Designing a nanobody against methylmalonyl-CoA epimerase

The target is methylmalonyl-CoA epimerase from unclassified Candidatus Tectomicrobia.

Target sequence: MFKEVHHIGIAAADMEAALRLYVEGAGARLIGREPSRDGTMEIAMLWLGNAFLEILAPRQGESAIRKFIERRGEGLHHVAYEVADIEGEFARLKSAGCELIDEKPRPGAMGSTIAFLKPKSTGGVLWELVVPGAGERKG

Starting nanobody, numbered sequentially along the chain: QVQLQESGGGLVQPGGSLRLSCAASGSTFIFDLMGWYRQAPGKQRELVAAIIINGNPYYADSVKGRFTISRDNAKNTVYLQMNSLKPEDTAVYYCTAFSYRRRSEYWGQGTQVTVSS

This is the structural model for those sequences.
């Protein structure tokens, strides 16, 4: 079962504009910034009070986030739920008839492991399952 | 317990330079984010600069090109080099740090920077 909401994913056309809005406008803390694994988008992780915000912006070329913005506009993209056992939750939801976008859990931002479900199976909301990275970095 | 201690503030003339330092103590881990905020009298606290663990910085537009943030992860210390200082930079400067795993934010006590003739 899901432990908690880990982050809200936000689609933005321009990362710098989004960072100005959320960091300077809303007071969120920019804690991580990296390209996606396939290099097609930039991902920024922000902290605001009790949850993370994840900004997804396209890089040059084609990407899933660019297509999302072209079709749906900028805005809310997904909700990510923290889980303790992503392999077990993935298998459980698959067996319960949920349609999965990912065939298996995969690496995500900030050293996480993630899996997406199709919104058709989840009431129109793009669900992400996430195990946050163990990733305190040692000096 | 984690404590952040700022140093390097003071009085400087317009066009001058200062270097702020902030050392963290009481932590057995390296912070994902370290940074600087400032607050002038009668104004809200505002971001100056922040730097994530891999060295990638973020600057407020008002300080871009004049200020440089850096960090020494081995010492759990963040620095702010402030060049071409203006009277508008006068404020109390606060060090901040964030741990992703602990989901915790920490603040220093602040150091005064005054830019005047």
């Amino acid at each position: 079962m899901f432990k908690e909401v880990h982050h809200i994913g936000i689609a933005a056309a321009d990362m710098e504009a989004a960072l100005r809005l959320y960091v300077e406008g809303a007071g969120a803390r920019l804690i991580g910034r990296e390209p996606s694994r396939d290099g097609t988008m930039e991902i920024a992780m922000l902290w605001l009070g009790n949850a993370f915000l994840e900004i997804l912006a396209p890089r040059q070329g084609e990407s899933a986030i660019r297509k999302f913005i072209e079709r749906r506009g900028e805005g809310l993209h997904h909700v990510a739920y923290e889980v303790a056992d992503i392999e077990g939750e993935f298998a459980r939801l698959k067996s319960a008839g949920c349609e999965l976008i990912d065939e298996k859990p995969r690496p995500g931002a900030m050293g996480s492991t993630i899996a997406f479900l199709k919104p058709k199976s989840t009431g129109g909301v793009l669900w992400e399952l996430v195990v946050p990275g163990a990733g305190e970095r040692k000096g | 317990q984690v404590q952040l201690q700022e140093s390097g503030g003071g009085l400087v003339q317009p066009g001058g330079s200062l270097r702020l330092s902030c050392a963290a103590s009481g932590s057995t881990f390296i912070f994902d984010l370290m940074g600087w905020y400032r607050q002038a009298p009668g104004k809200q606290r505002e971001l100056v600069a922040a730097i994530i663990i891999n060295g990638n910085p973020y600057y407020a537009d008002s300080v871009k090109g004049r200020f440089t943030i850096s960090r020494d992860n081995a010492k759990n210390t963040v620095y702010l080099q402030m060049n071409s200082l203006k009277p508008e930079d006068t404020a109390v400067y606060y060090c901040t740090a964030f741990s992703y795993r602990r989901r915790s934010e920490y603040w220093g006590q602040g150091t005064q920077v005054t830019v005047s003739s």

All structures and binding effects here are computed, and only experiments could confirm them.

Q: Round 1 makes Arg103Tyr in the binder's CDR3. How does it compare with the template, the best design so far, which for now is the starting nanobody?

A: It is a far poorer predicted binder. Arg103 forms salt bridges with target Glu4 and Glu82 and lies against Trp47 and Phe52. With tyrosine, the binder cannot be placed reliably, which suggests that an aromatic ring is no substitute for the positive charge.

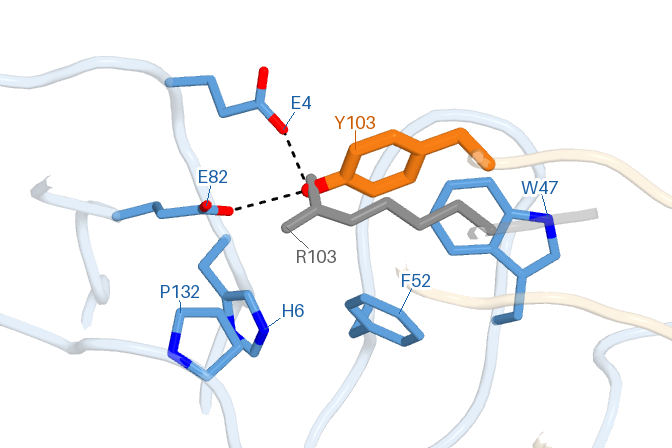
Arg103Tyr, with the old side chain gray, the new one orange, and target residues including Glu4, Trp47, Phe52 and Glu82 blue. The close-ups each come from a single predicted structure, whose polar contacts are dashed; a bond that most other predictions lack is treated as absent in the text.

Q: What does Ser99Arg, also in CDR3, do in round 2?

A: It brings a predicted gain and joins the template. Neither side chain holds a steady contact with the target, so the benefit may be indirect. Binder Thr96 now meets target Arg29 and binder Arg101 meets target Ala134, while binder Ile53 and Trp107 lose their contacts with target Arg137 and Arg29, respectively.

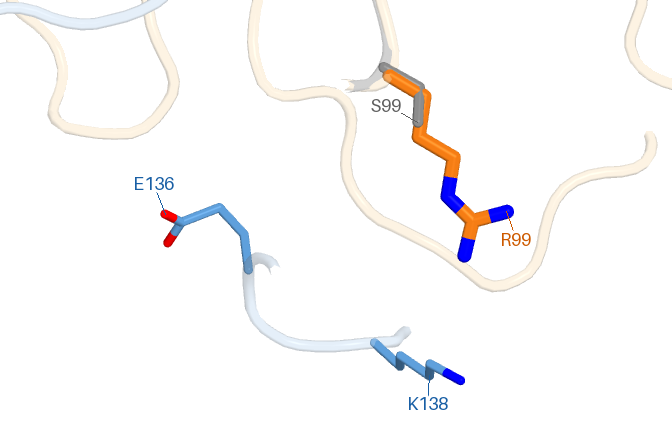
Ser99Arg with target Glu136 and Lys138.

Q: Round 3 adds a hydroxyl to a CDR3 ring with Phe98Tyr. What follows?

A: A large predicted loss. Phe98 sits against a hydrophobic patch of target Ile31, Trp47 and Phe52, and the variant has no dependable binding position. Burying a polar hydroxyl there may be costly, or there may be no room for it.

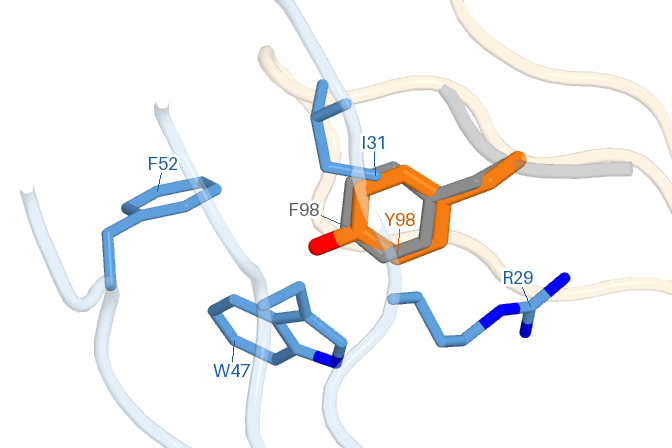
Phe98Tyr laid onto the template's pose, with target Arg29, Ile31, Trp47 and Phe52.

Q: How does Tyr100Ser in CDR3 fare in round 4?

A: It is far inferior by the score. Tyr100 hydrogen-bonds to target His6 and also touches Ile31, Phe52, Met110 and Pro132. The variant's placement is uncertain. Serine keeps a hydroxyl but is probably too short to cover this surface.

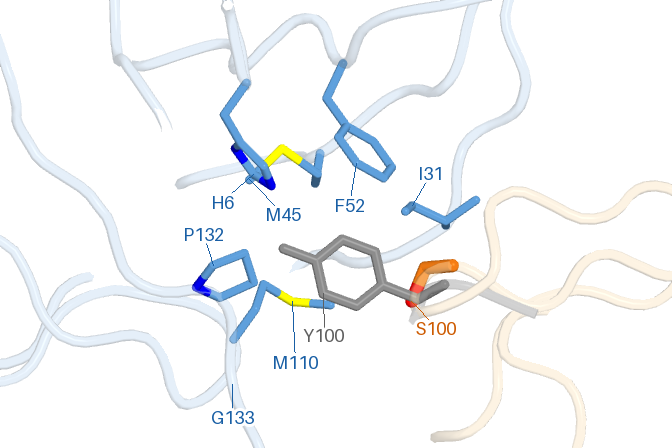
Tyr100Ser with target His6, Ile31, Phe52, Met110 and Pro132.

Q: Round 5 lengthens an acidic CDR1 side chain with Asp32Glu. What is the effect?

A: It is expected to help, and the template becomes Asp32Glu+Ser99Arg. Asp32 only grazes target Ile31 and Glu136, whereas Glu32 rests against Ile31 and Met110, plausibly through the reach of its extra methylene. Binder Thr28 gains a backbone hydrogen bond with target Lys138, and binder Phe29 reaches target Ala134 and Gly135. In exchange, binder Tyr58 leaves target Leu30, and binder Tyr100 loses its hydrogen bond to target His6.

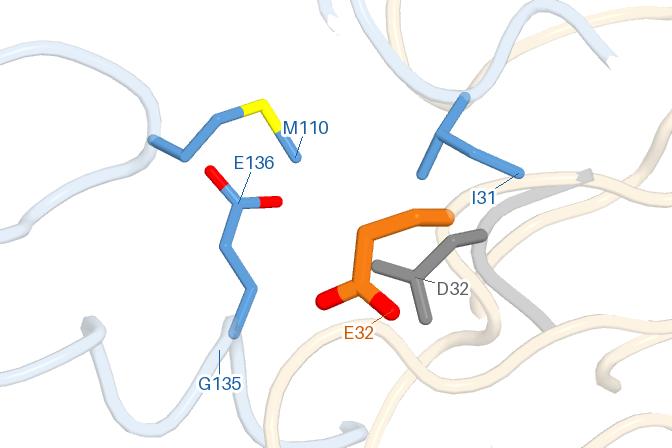
Asp32Glu with target Ile31, Met110, Gly135 and Glu136.

Q: What happens with Arg103Thr in round 6?

A: The result is a much poorer predicted binder. In this template, Arg103 pairs with target Glu4 and Glu82 while leaning on His6, Trp47 and Phe52. Threonine yields no trustworthy model of the complex, probably because it supplies neither the length nor the charge.

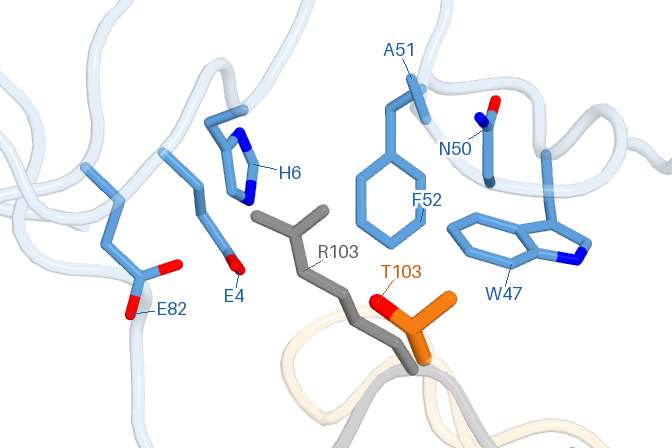
Arg103Thr laid onto the template's pose, with target Glu4, His6, Trp47, Phe52 and Glu82.

Q: Round 7 tries Tyr100Leu. How does an aliphatic side chain do here?

A: It is expected to hurt badly. The template's Tyr100 contacts target His6, Met45, Phe52, Met110 and Pro132 and hydrogen-bonds to Ser112. With leucine the binder shifts, leaving residue 100 against target Ile31, Phe52 and Glu136. New contacts form elsewhere, but those that binder Thr28 and Phe29 gained in round 5 disappear. Taken with the serine result, this suggests the site needs tyrosine's broad ring, perhaps with its hydroxyl.

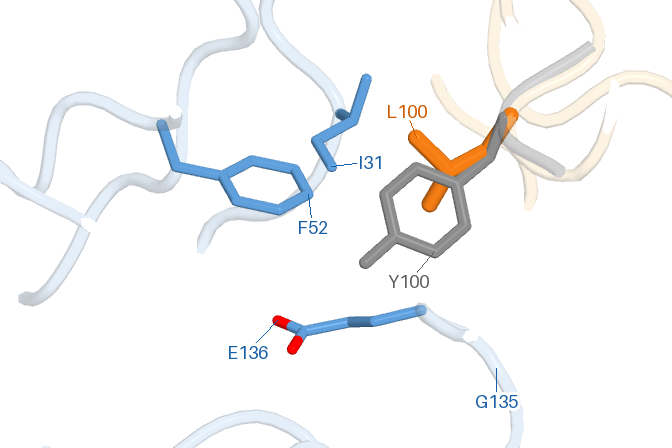
Tyr100Leu, with the template laid onto the variant's pose, beside target Ile31, Phe52, Gly135 and Glu136.

Q: What comes of Arg101Tyr in CDR3 in round 8?

A: Predicted binding is essentially unchanged, and the template keeps arginine. Arg101 touches target Pro132 and Ala134 and hydrogen-bonds to the Pro132 backbone. Tyrosine gives up that bond but lies along target Pro132, Gly133 and Ala134. This packing may offset the missing bond and the contacts shed by binder Tyr58 and Tyr100.

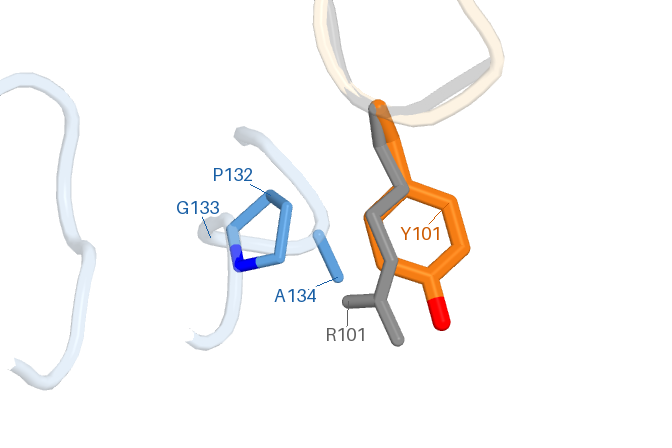
Arg101Tyr with target Pro132, Gly133 and Ala134.

Q: Round 9 exchanges one hydrophobic residue for another with Phe98Met. How does it compare?

A: It is far inferior by the score. Phe98 nestles against target Ile31, Trp47 and Phe52, while the methionine variant finds no convincing pose. Greasiness alone seems insufficient, and a flat, rigid ring may better suit these aromatic neighbors.

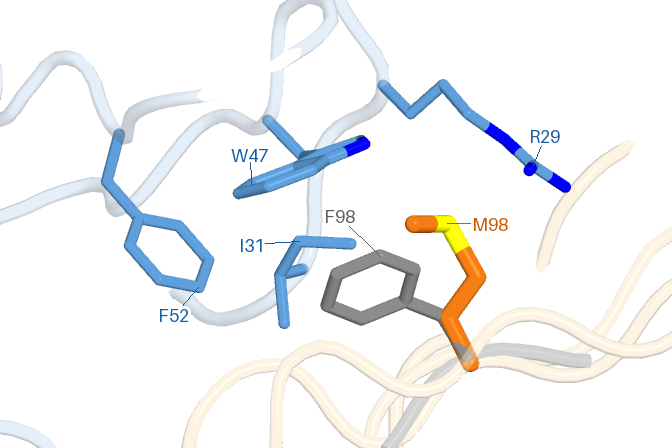
Phe98Met laid onto the template's pose, with target Arg29, Ile31, Trp47 and Phe52.

Q: What does Arg99Asn do in round 10?

A: It causes a large predicted loss. In the current template, Arg99 hydrogen-bonds to the backbone of target Ala134. Asparagine makes no lasting contact, probably because it is too short. Binder Phe29 also comes away from target Ala134, Gly135 and Arg137, although binder Tyr100 regains its bond to target His6.

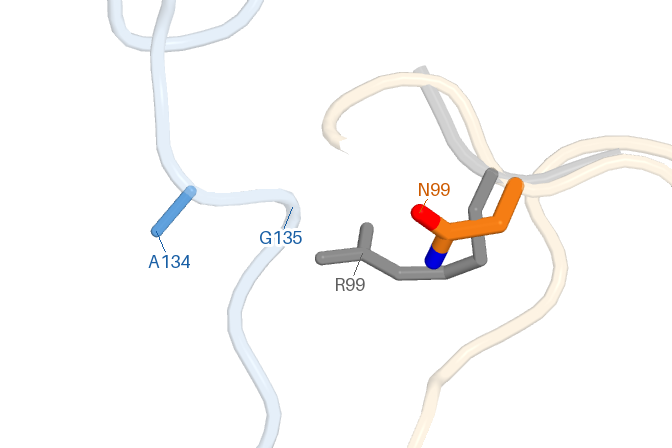
Arg99Asn with target Ala134 and Gly135.

Q: Round 11 makes Ile30Thr in CDR1. What is the outcome?

A: A far poorer predicted binder. Ile30 lies along target Glu136, Arg137 and Lys138, in the C-terminal tail, and forms a backbone-to-backbone hydrogen bond with Glu136. Threonine merely brushes Arg137, and binder Thr28 and Phe29 lose tail contacts too. The larger nonpolar side chain may help hold the backbones together.

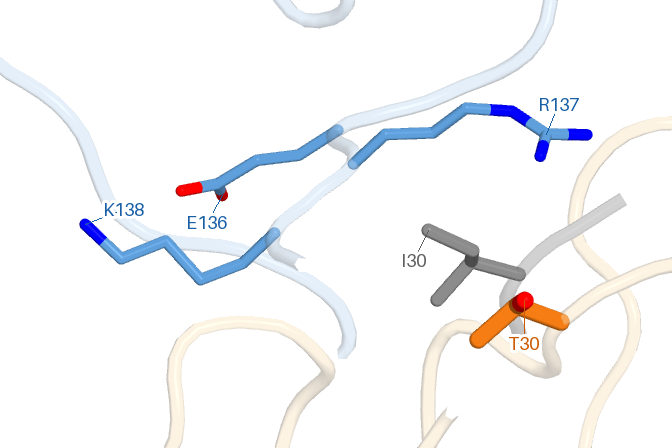
Ile30Thr with target Glu136, Arg137 and Lys138.

Q: Round 12 introduces a long, uncharged side chain with Arg99Met. How does it fare?

A: It is expected to hurt greatly. Methionine cannot donate arginine's hydrogen bond to target Ala134 and has no stable target contact. The binder moves, gaining contacts through its Asn56, Tyr58 and Phe98 while its Thr28 and Phe29 lose contacts with the tail. Since asparagine also does poorly, this position appears to need reach combined with a hydrogen-bond donor or positive charge.

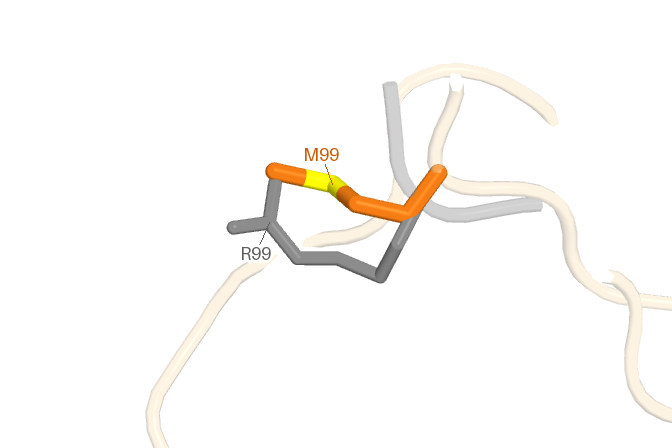
Arg99Met, with the template laid onto the variant's pose and no target residue near enough to draw.

Q: Round 13 applies Arg103Tyr to the Asp32Glu+Ser99Arg template. What happens in this setting?

A: It is again a large predicted loss. No reliable pose replaces the one in which Arg103 bridges target Glu4 and Glu82, so the apparent need for charge persists in the newer template.

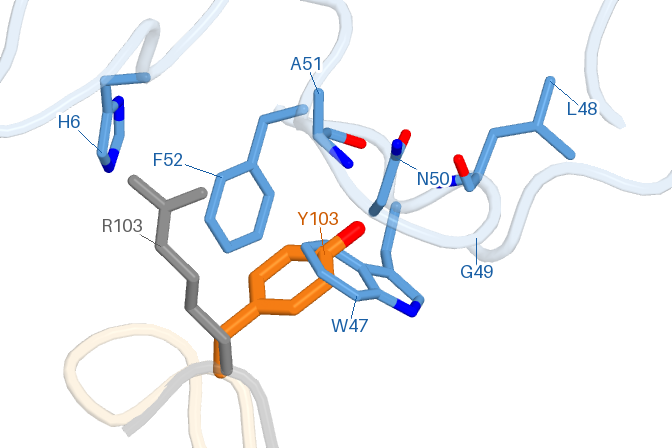
Arg103Tyr laid onto the template's pose, with target His6, Trp47, Asn50 and Phe52.

Q: What is the effect of Leu33Ala in CDR1 in round 14?

A: The variant is a better predicted binder, and the mutation enters the template. Leu33 touches target Arg29 and Ile31, while alanine keeps only Ile31. Binder Phe98 now reaches target Arg29, and binder Tyr100 loses its bond to target Ser112. Trimming leucine may ease crowding around Arg29, though the contacts do not establish this.

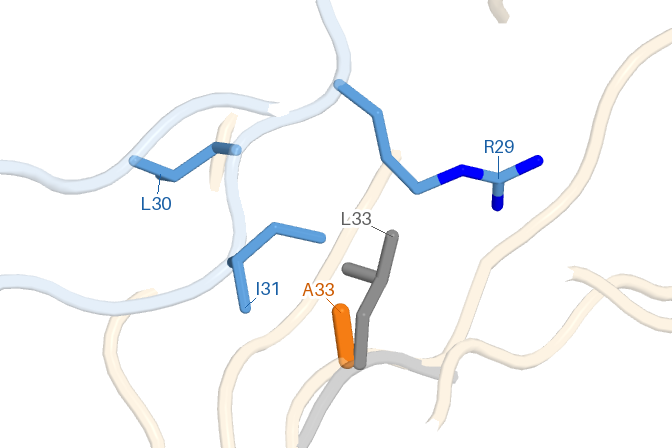
Leu33Ala with target Arg29, Leu30 and Ile31.

Q: Round 15 moves to CDR2 with Ile52Tyr. How does it do?

A: It is inferior by the score. Ile52 runs along the target strand from Leu30 to Arg33, whereas tyrosine meets only Leu30 and Ile31. Binder Asn54 loses its hydrogen bond to the target Arg33 backbone, and binder Tyr58 loses packing against target Val23 and Glu24. Although CDR3 gains contacts, the bulkier ring may prop CDR2 away from the surface.

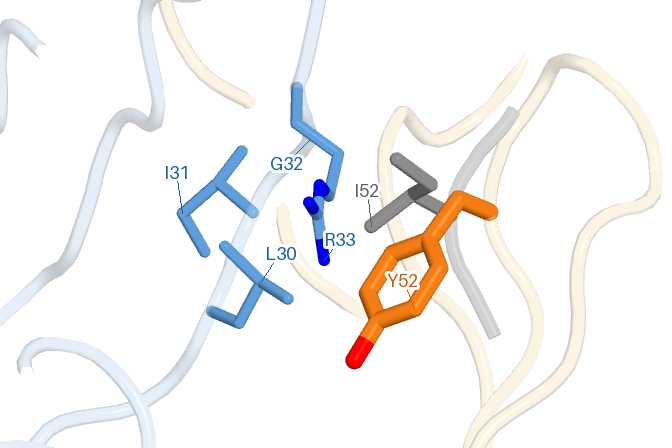
Ile52Tyr with target Leu30, Ile31, Gly32 and Arg33.

Q: With alanine now at binder position 33, what does Phe98Met do in round 16?

A: It gives a much poorer predicted binder, as before. Phe98 now contacts target Arg29 as well as Ile31, Trp47 and Phe52, and methionine again leaves the binding position unresolved. This supports the inference that the ring's shape matters.

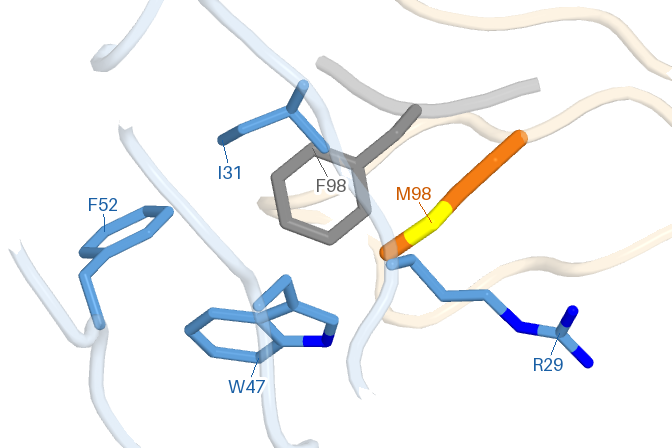
Phe98Met with target Arg29, Ile31, Trp47 and Phe52.

Q: How does Phe29Leu in CDR1 compare in round 17?

A: It is a predicted loss. Phe29 spans target Ala134, Gly135 and Arg137, while leucine touches only Glu136. Binder Thr28 and Ile30 also lose their backbone hydrogen bonds to target Lys138 and Glu136, suggesting that the ring helps keep the tail aligned with CDR1.

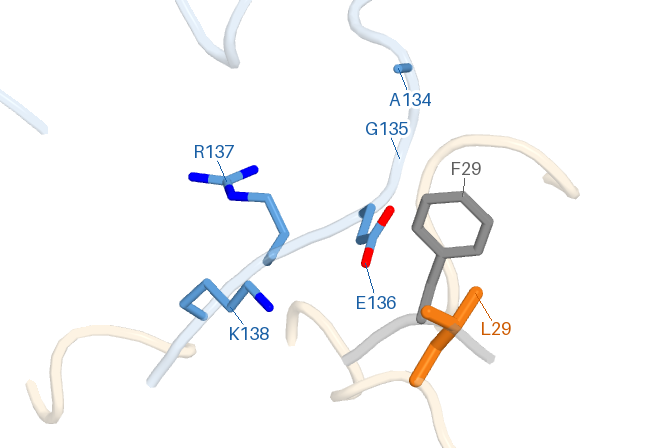
Phe29Leu with target Ala134 through Lys138.

Q: What follows from Ile30Phe in round 18?

A: It is expected to hurt. Phenylalanine keeps isoleucine's backbone bond to target Glu136 and its packing from Glu136 to Lys138, so its own contacts do not explain the result. Its bulk may disturb other residues, since binder Phe29 leaves target Gly135 and Arg137, and binder Arg101 no longer lies against target Pro132.

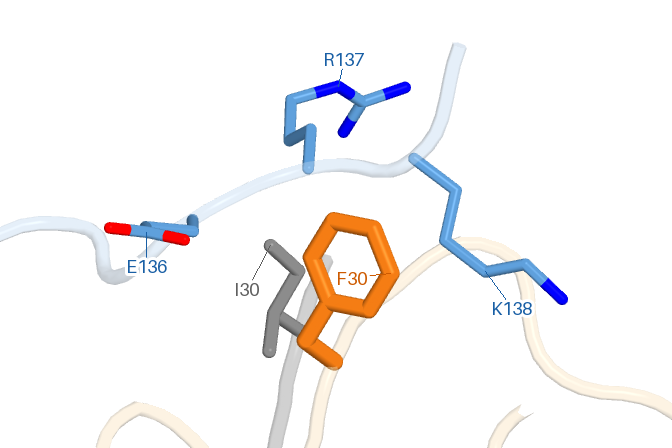
Ile30Phe with target Glu136, Arg137 and Lys138.

The best design overall is Asp32Glu+Leu33Ala+Ser99Arg, a far better predicted binder than the starting nanobody, with a confidently modelled interface.

Final sequence: QVQLQESGGGLVQPGGSLRLSCAASGSTFIFEAMGWYRQAPGKQRELVAAIIINGNPYYADSVKGRFTISRDNAKNTVYLQMNSLKPEDTAVYYCTAFRYRRRSEYWGQGTQVTVSS

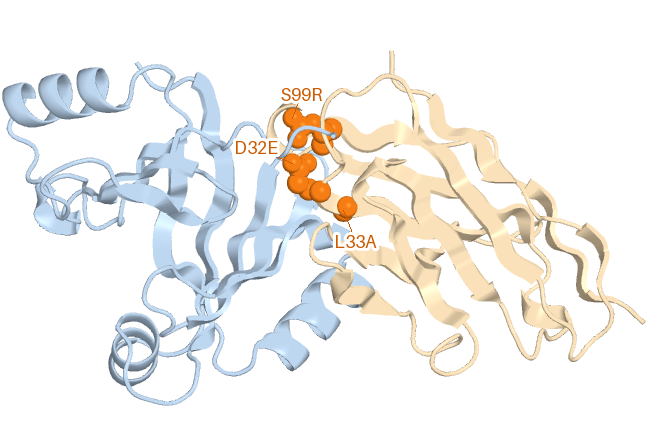
The final complex, with the target pale blue, the binder pale orange and the side chains of Asp32Glu+Leu33Ala+Ser99Arg as orange spheres.

Against this target, the predictions favor a CDR3 gathered around target Ile31, Trp47 and Phe52. The binder does best with phenylalanine at 98, tyrosine at 100, and arginine at 103 to pair with target Glu4 and Glu82. Every replacement tried at these positions brings a large predicted loss, whereas position 101 accepts either arginine or tyrosine.

They also favor a hold on the target's tail from Ala134 to Lys138, through binder Phe29, Ile30 and Arg99 and the backbone of Thr28. Near target Ile31, they prefer the longer glutamate at binder position 32, a small alanine at 33 and isoleucine at 52. The changes to avoid, by these predictions, are asparagine or methionine at 99, leucine at 29, a polar threonine or bulky phenylalanine at 30, and tyrosine at 52.